Client: The target is a Thiaminase-2/PQQC domain-containing protein from Mamiellales.

Target sequence: MTASGSFVHQMATGELPREKYLRYLSQDAYFLFHFNRAYAQALRLAADVDEQRVFHELIGGVLDELKLHSAACEKWGVDVDAVEVHAASRAYVEFLESLHGKSSLELVAGMIPCMRLYAYVGRYFLTRADAGVDGIPDPRTSPYAEWFEAYGGDEMESLACRLESLLPEEIEDERAVDNYVEAIRLERDFFAAHA

Starting nanobody, numbered sequentially: QVQLVESGGGLVQAEGSLRLSCLVSGDSLLFYILGWYRQAPGKQREFVARILGERFTKYADSVRGRFTISKDNSKKTLYLQMGSLQPEDTAVYYCRLETPSDYWGQGTQVTVSS

The two are predicted to dock like this:
């Protein structure tokens, strides 16, 4: 994910062609619509008002993300609705759709990897830049700086932690573990498709 | 290419402690599923502990409360802290990276004397 030549590394150095970035954003917008439907199902299954509030905030975060993606695509003349859906995006959406018939534990376990991975990657590059780590340019000077600032900031980390807090640290349910593992695979394939 | 190298095994007396390390080489990252398995003489390899992402764990019943799995992303190292060791913990311990491909280390011997 963060290795030299990877999609996110190319964004951090500024070497990623803008065409690839905009293609990614349009695919991510397609994905985020369905991700939010999964959060809506989690809201429906919530056990109390406090959990409902968590999913309300998570849904709001996705809607804000969609506005940023749309604005970026519009700024560069890309019609996000005209983009062909990549097979990796379709596979991920099919996985999310499969969660609608499952328990709250299985659903949340399948959604955590997306949130945690983005927060991890964003922070990884921002903190290495802040620490002056050799060979990692400051992502804030990249044309893609807003991506890193959005995902590597305290707000994204807070949302990821809140989602994770809905599960016990020790997960006994093997189906929840399987969903976590599958989501990790789908995240890797999604980013690899745009490198 | 990913390589897993275990270390920290050895001989220890019952009720003792030992910490195993697994260095993950290559650029396959520690965000994925990492775990420890063990194989005693004459037995099949069995699950010991697993860490999912940054904070979620699963333990075998036989080690819960005595063993702790952890990792250090900056050192690309998975750990198994083993406490209250008993002779039945004697085995070769293997680390595993499950995602994206299934990788195993070479194993490190742990021997617990009575």
């Amino acid at each position: 994910m963060t290795a030299s030549g990877s999609f996110v590394h190319q964004m951090a150095t500024g070497e990623l062609p803008r065409e690839k970035y905009l293609r990614y954003l349009s695919q991510d917008a397609y994905f985020l619509f369905h991700f939010n439907r999964a959060y809506a199902q989690a809201l429906r299954l919530a056990a109390d008002v406090d959990e409902q509030r968590v999913f309300h905030e998570l849904i709001g975060g996705v809607l804000d993300e969609l506005k940023l993606h749309s604005a970026a695509c519009e700024k560069w003349g890309v019609d996000v609705d005209a983009v062909e859906v990549h097979a990796a995006s379709r596979a991920y959406v099919e996985f999310l759709e499969s969660l609608h018939g499952k328990s709250s534990l299985e659903l949340v376990a399948g959604m955590i990897p997306c949130m945690r991975l983005y927060a991890y990657v964003g922070r990884y590059f921002l903190t290495r830049a802040d620490a002056g780590v050799d060979g990692i340019p400051d992502p804030r000077t990249s044309p893609y700086a807003e991506w890193f600032e959005a995902y590597g900031g305290d707000e994204m980390e807070s949302l990821a932690c809140r989602l994770e807090s809905l599960l016990p640290e020790e997960i006994e349910d093997e189906r929840a573990v399987d969903n976590y593992v599958e989501a990790i695979r789908l995240e890797r394939d999604f980013f690899a498709a745009h490198a | 290419q990913v390589q897993l190298v275990e270390s920290g095994g050895g001989l220890v007396q019952a009720e003792g402690s030992l910490r195993l390390s697994c260095l993950v080489s290559g650029d396959s990252l520690l965000f994925y599923i990492l775990g420890w398995y063990r194989q005693a003489p004459g037995k099949q390899r069995e699950f010991v502990a697993r860490i999912l992402g940054e904070r979620f764990t699963k333990y075998a019943d036989s080690v819960r409360g005595r063993f702790t799995i952890s990792k250090d992303n900056s050192k690309k190292t998975l750990y198994l802290q083993m406490g209250s060791l008993q002779p039945e913990d004697t085995a070769v311990y293997y680390c595993r990276l499950e995602t994206p491909s299934d990788y195993w280390g070479q194993g490190t011997q742990v021997t617990v004397s009575s």

Consultant: All structures here are computed, not measured, as is every verdict on whether a substitution strengthens, weakens or maintains binding.

Client: What does G53Q do? The binder's Gly53, in CDR2, only grazes target Tyr180.

Consultant: It is predicted to destabilize the complex greatly. Gln53 hydrogen-bonds to target Glu164, but binder Arg55 and Phe56 stop packing on that residue, and Phe56 also leaves target Ile112. The added side chain probably displaces its neighbors.

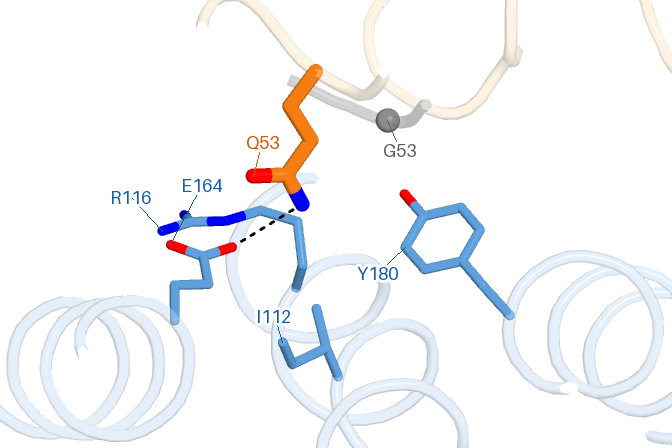
G53Q near target Ile112, Arg116, Glu164 and Tyr180, with the old side chain gray, the new one orange and the target blue. The close-ups each come from a single predicted structure, whose polar contacts are dashed; the text follows the consensus of the predictions, so the two can differ.

Client: And F31I with E54N? Phe31, in CDR1, packs on target Leu117 and Ile184, and Glu54, in CDR2, on target Arg116.

Consultant: The pair is predicted to destabilize the complex. Ile31 keeps only Leu117, and Asn54 hardly reaches Arg116. Losing either the ring or the negative charge could be responsible.

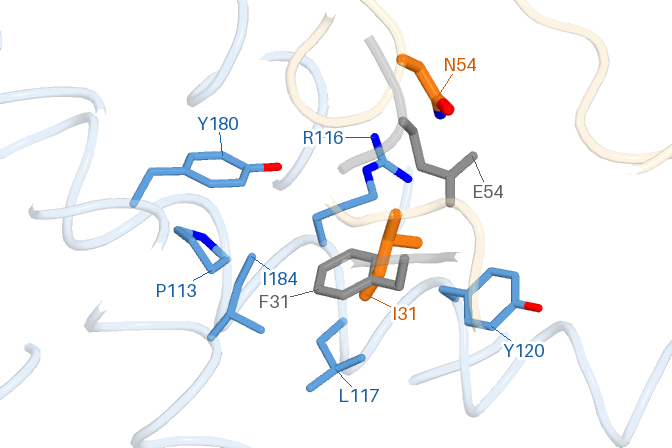
F31I and E54N beside target Arg116, Leu117 and Ile184.

Client: What about R55G with F56M, in CDR2? Arg55 rests on target Glu164, and Phe56 sits among target Ile112, Glu164, Leu167, Glu169, Ile171 and Tyr180.

Consultant: A large destabilization is predicted. Gly55 just brushes Glu169, while Met56 retains only Leu167, Ile171 and Tyr180. Methionine may fill this largely hydrophobic pocket less well, though removing arginine could matter too.

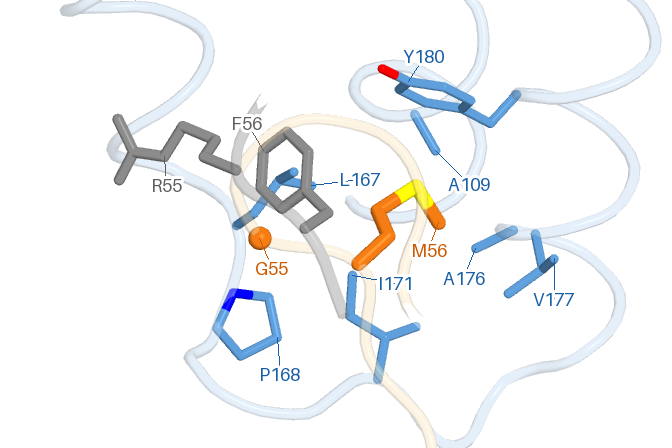
R55G and F56M near target Leu167, Ile171 and Tyr180.

Client: Suppose F56Q comes with P100Q? Phe56 occupies that pocket, and Pro100, in CDR3, lightly touches target Arg188.

Consultant: This design is predicted to destabilize the complex. On the target, Gln56 holds only Leu167 and Ile171, and Gln100 packs on Arg185. A polar amide probably suits the pocket poorly, but neither substitution is isolated.

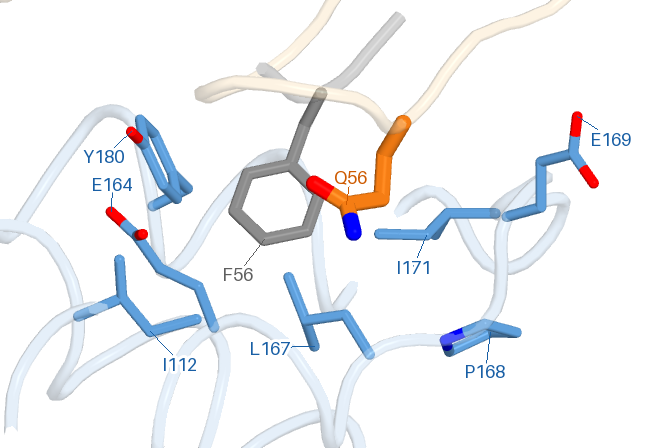
F56Q among target Ile112, Glu164, Leu167, Ile171 and Tyr180.

Client: How does R50S fare? Arg50, in CDR2, leans on target Val177.

Consultant: The prediction is a less stable complex. Ser50 makes no lasting target contact, presumably because it is too short.

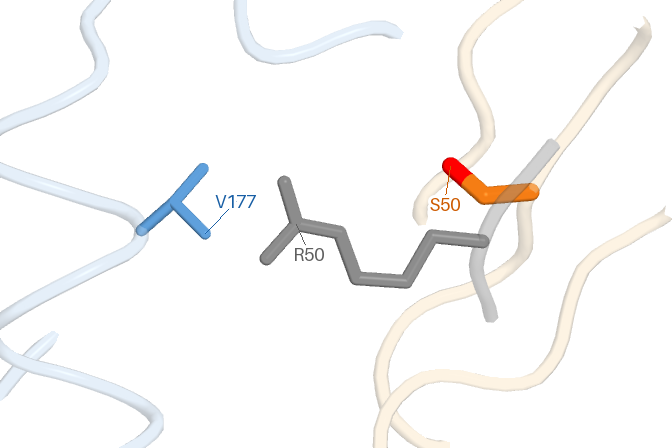
R50S beside target Val177.

Client: And P100V alone, where proline skims target Arg188?

Consultant: It is predicted to destabilize the complex. Val100 has no persistent partner, although binder Asp27 and Leu30 gain contacts. The contacts don't explain the loss; proline's rigidity may help shape CDR3.

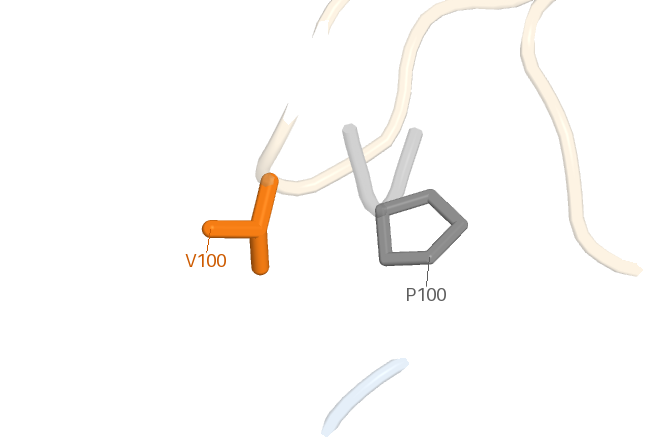
P100V, with the old binder overlaid on the new pose and no target residue near enough to draw.

Client: What of G53D with R55S? Gly53 grazes target Tyr180, and Arg55 packs on target Glu164.

Consultant: They are predicted to destabilize the complex severely. The binder's placement is too uncertain to read contacts from. Adding negative charge and removing positive charge near Glu164 could both hurt.

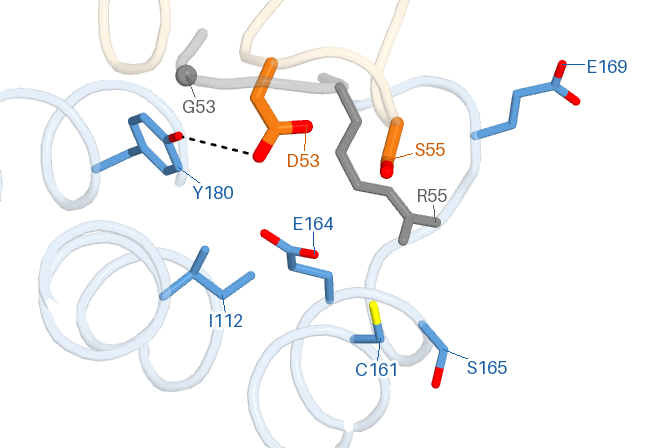
G53D and R55S near target Glu164, Glu169 and Tyr180.

Client: And G53E by itself, at that same glycine by target Tyr180?

Consultant: Destabilization is predicted. The binder shifts, Glu53 finds no stable partner, and Arg55 and Phe56 lose the same packing as with G53Q. The loop seems to tolerate added bulk here poorly.

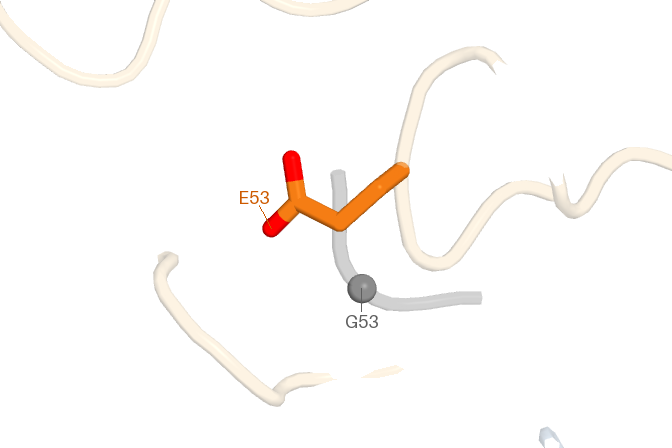
G53E, with the old binder overlaid on the new pose and no target residue within drawing range.

Client: What about F31Y? Phe31 lies against target Leu117 and Ile184.

Consultant: This substitution is predicted to stabilize the complex, giving us the current lead. Tyr31 packs on target Arg116, Leu117 and Tyr120. It likely preserves aromatic packing while its hydroxyl suits the more polar edge of this patch.

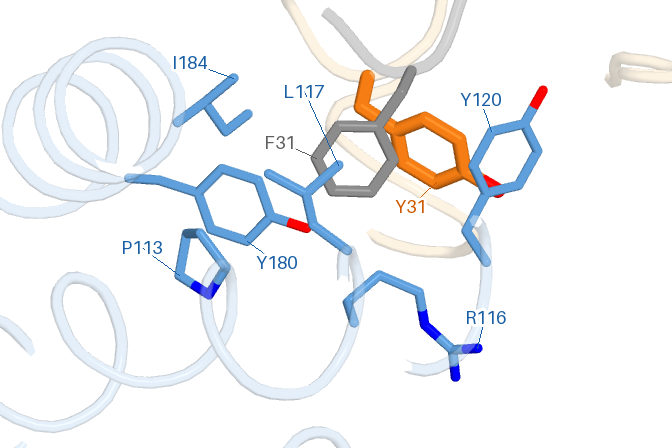
F31Y near target Arg116, Leu117, Tyr120 and Ile184.

Client: How does Y32D compare? In the current lead, CDR1's Tyr32 packs on target Val181, Ile184 and Arg188.

Consultant: The complex is predicted to be less stable. Asp32 forms a salt bridge with Arg188, which apparently cannot repay the lost hydrophobic packing.

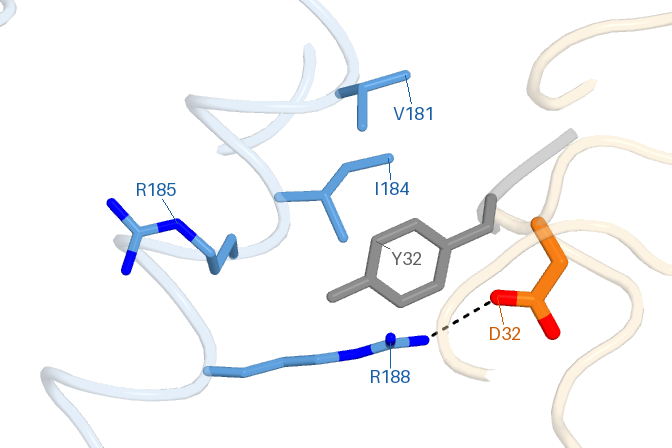
Y32D beside target Val181, Ile184 and Arg188.

Client: And Y31F with P100L? Tyr31 contacts target Arg116, Leu117 and Tyr120, and Pro100 now rests on target Arg185.

Consultant: Together they are predicted to destabilize the complex. Phe31 trades Tyr120 for Ile184, while Leu100 keeps Arg185. That fits the earlier preferences for tyrosine and proline, so both may contribute.

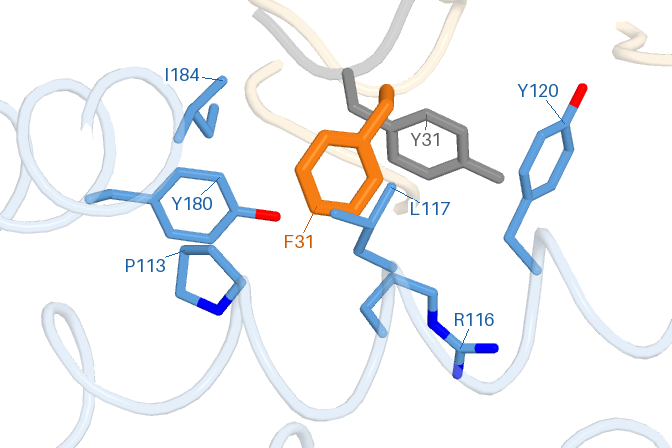
Y31F near target Arg116, Leu117, Tyr120 and Ile184.

Client: What happens with L52G and R55Q? Leu52, in CDR2, packs on target Val177 and Tyr180, and Arg55 on target Glu164.

Consultant: They are predicted to destabilize the complex sharply. The pose moves, Gly52 makes only faint contacts, and binder Phe56 leaves target Ile112. Gln55 hydrogen-bonds to the backbone of target Pro168 and Glu169, but that seems insufficient to replace the leucine and arginine contacts.

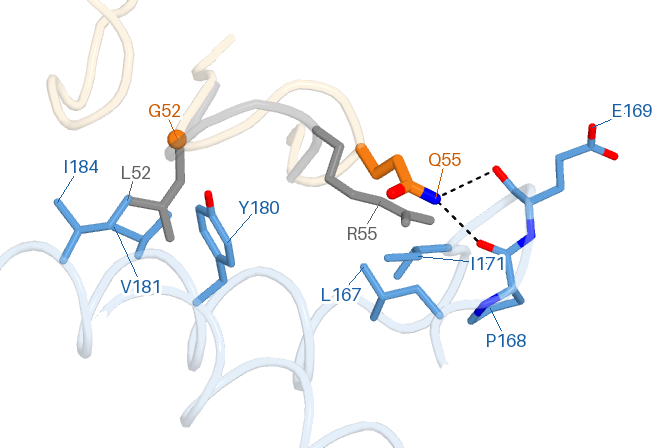
L52G and R55Q near target Pro168, Glu169 and Tyr180, with the old binder overlaid on the new pose.

Client: What about L30E with I33V, in CDR1? Leu30 has no consistent target contact, and Ile33 packs on target Val181.

Consultant: Stabilization is predicted, so both join Tyr31 in the current lead. The binder shifts, with Glu30 packing on target Tyr120 and Val33 on target Tyr180 and Val181. The smaller valine may allow closer seating, but the credit can't be divided.

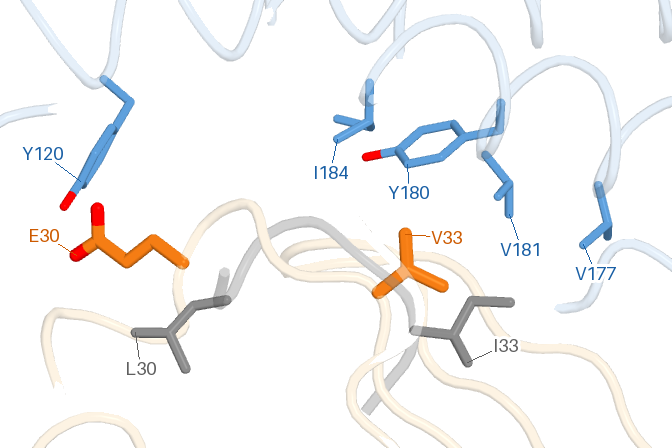
L30E and I33V near target Tyr120, Tyr180 and Val181.

Client: And Y31I with T99G? Tyr31 now touches target Leu117 and Tyr120, and Thr99, in CDR3, target Val181 and Ile184.

Consultant: This pair is predicted to destabilize the complex. Ile31 loses Tyr120, and Gly99 scarcely meets target Ile184 and Arg185. Reduced packing at either position could explain it.

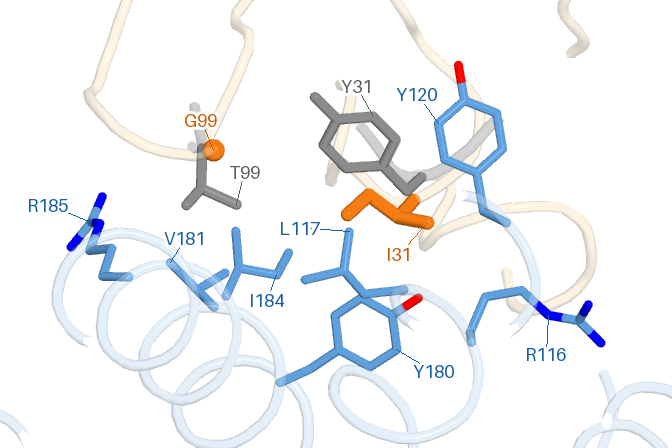
Y31I and T99G near target Leu117, Tyr120, Val181 and Ile184.

Client: How about S28D with T99S? Ser28, in CDR1, brushes target Tyr120, and Thr99 packs on target Val181 and Ile184.

Consultant: They are predicted to stabilize the complex, and both are kept. Asp28 hydrogen-bonds to the target's Met1 backbone, Thr2 and Tyr120. Ser99 preserves threonine's packing and adds a hydrogen bond to the Val181 backbone. Either set of new bonds could account for the gain.

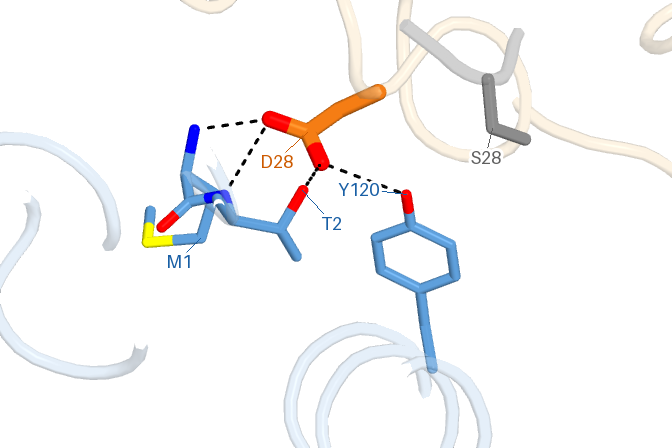
S28D beside target Met1, Thr2 and Tyr120.

Client: Which design is best overall?

Consultant: That one, carrying S28D, L30E, F31Y, I33V and T99S. Its interface is modelled with confidence, and the complex is predicted to be far more stable than at the start.

Final sequence: QVQLVESGGGLVQAEGSLRLSCLVSGDDLEYYVLGWYRQAPGKQREFVARILGERFTKYADSVRGRFTISKDNSKKTLYLQMGSLQPEDTAVYYCRLESPSDYWGQGTQVTVSS

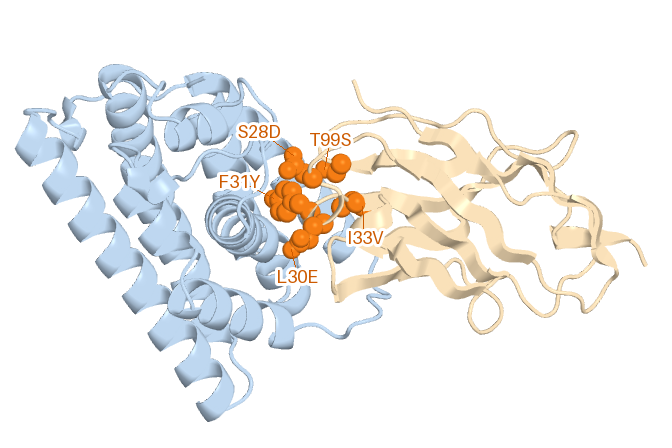
The final complex, with the target pale blue, the binder pale orange and side chains that differ from the start as orange spheres.

Client: So what does this target want from a binder?

Consultant: The predictions favor aromatic binder residues at two sites: Phe56 in the pocket lined by target Ile112, Leu167, Ile171 and Tyr180, and Tyr31 against target Arg116, Leu117 and Tyr120. They also favor keeping binder Gly53, Tyr32, Pro100 and a long Arg50 reaching target Val177.

Evidence from paired substitutions is less direct. It supports binder Leu52 and Val33 on target Tyr180, Arg55 by target Glu164, Asp28 and Glu30 near target Tyr120, and Ser99 on target Val181. The best model also has backbone hydrogen bonds from binder Thr57 to target Glu169 and Ile171, and salt bridges from framework Arg64 to target Glu170 and Glu172.

The predictions argue against adding bulk at binder position 53, stripping side chains from CDR2, or trading aromatic packing for a lone salt bridge.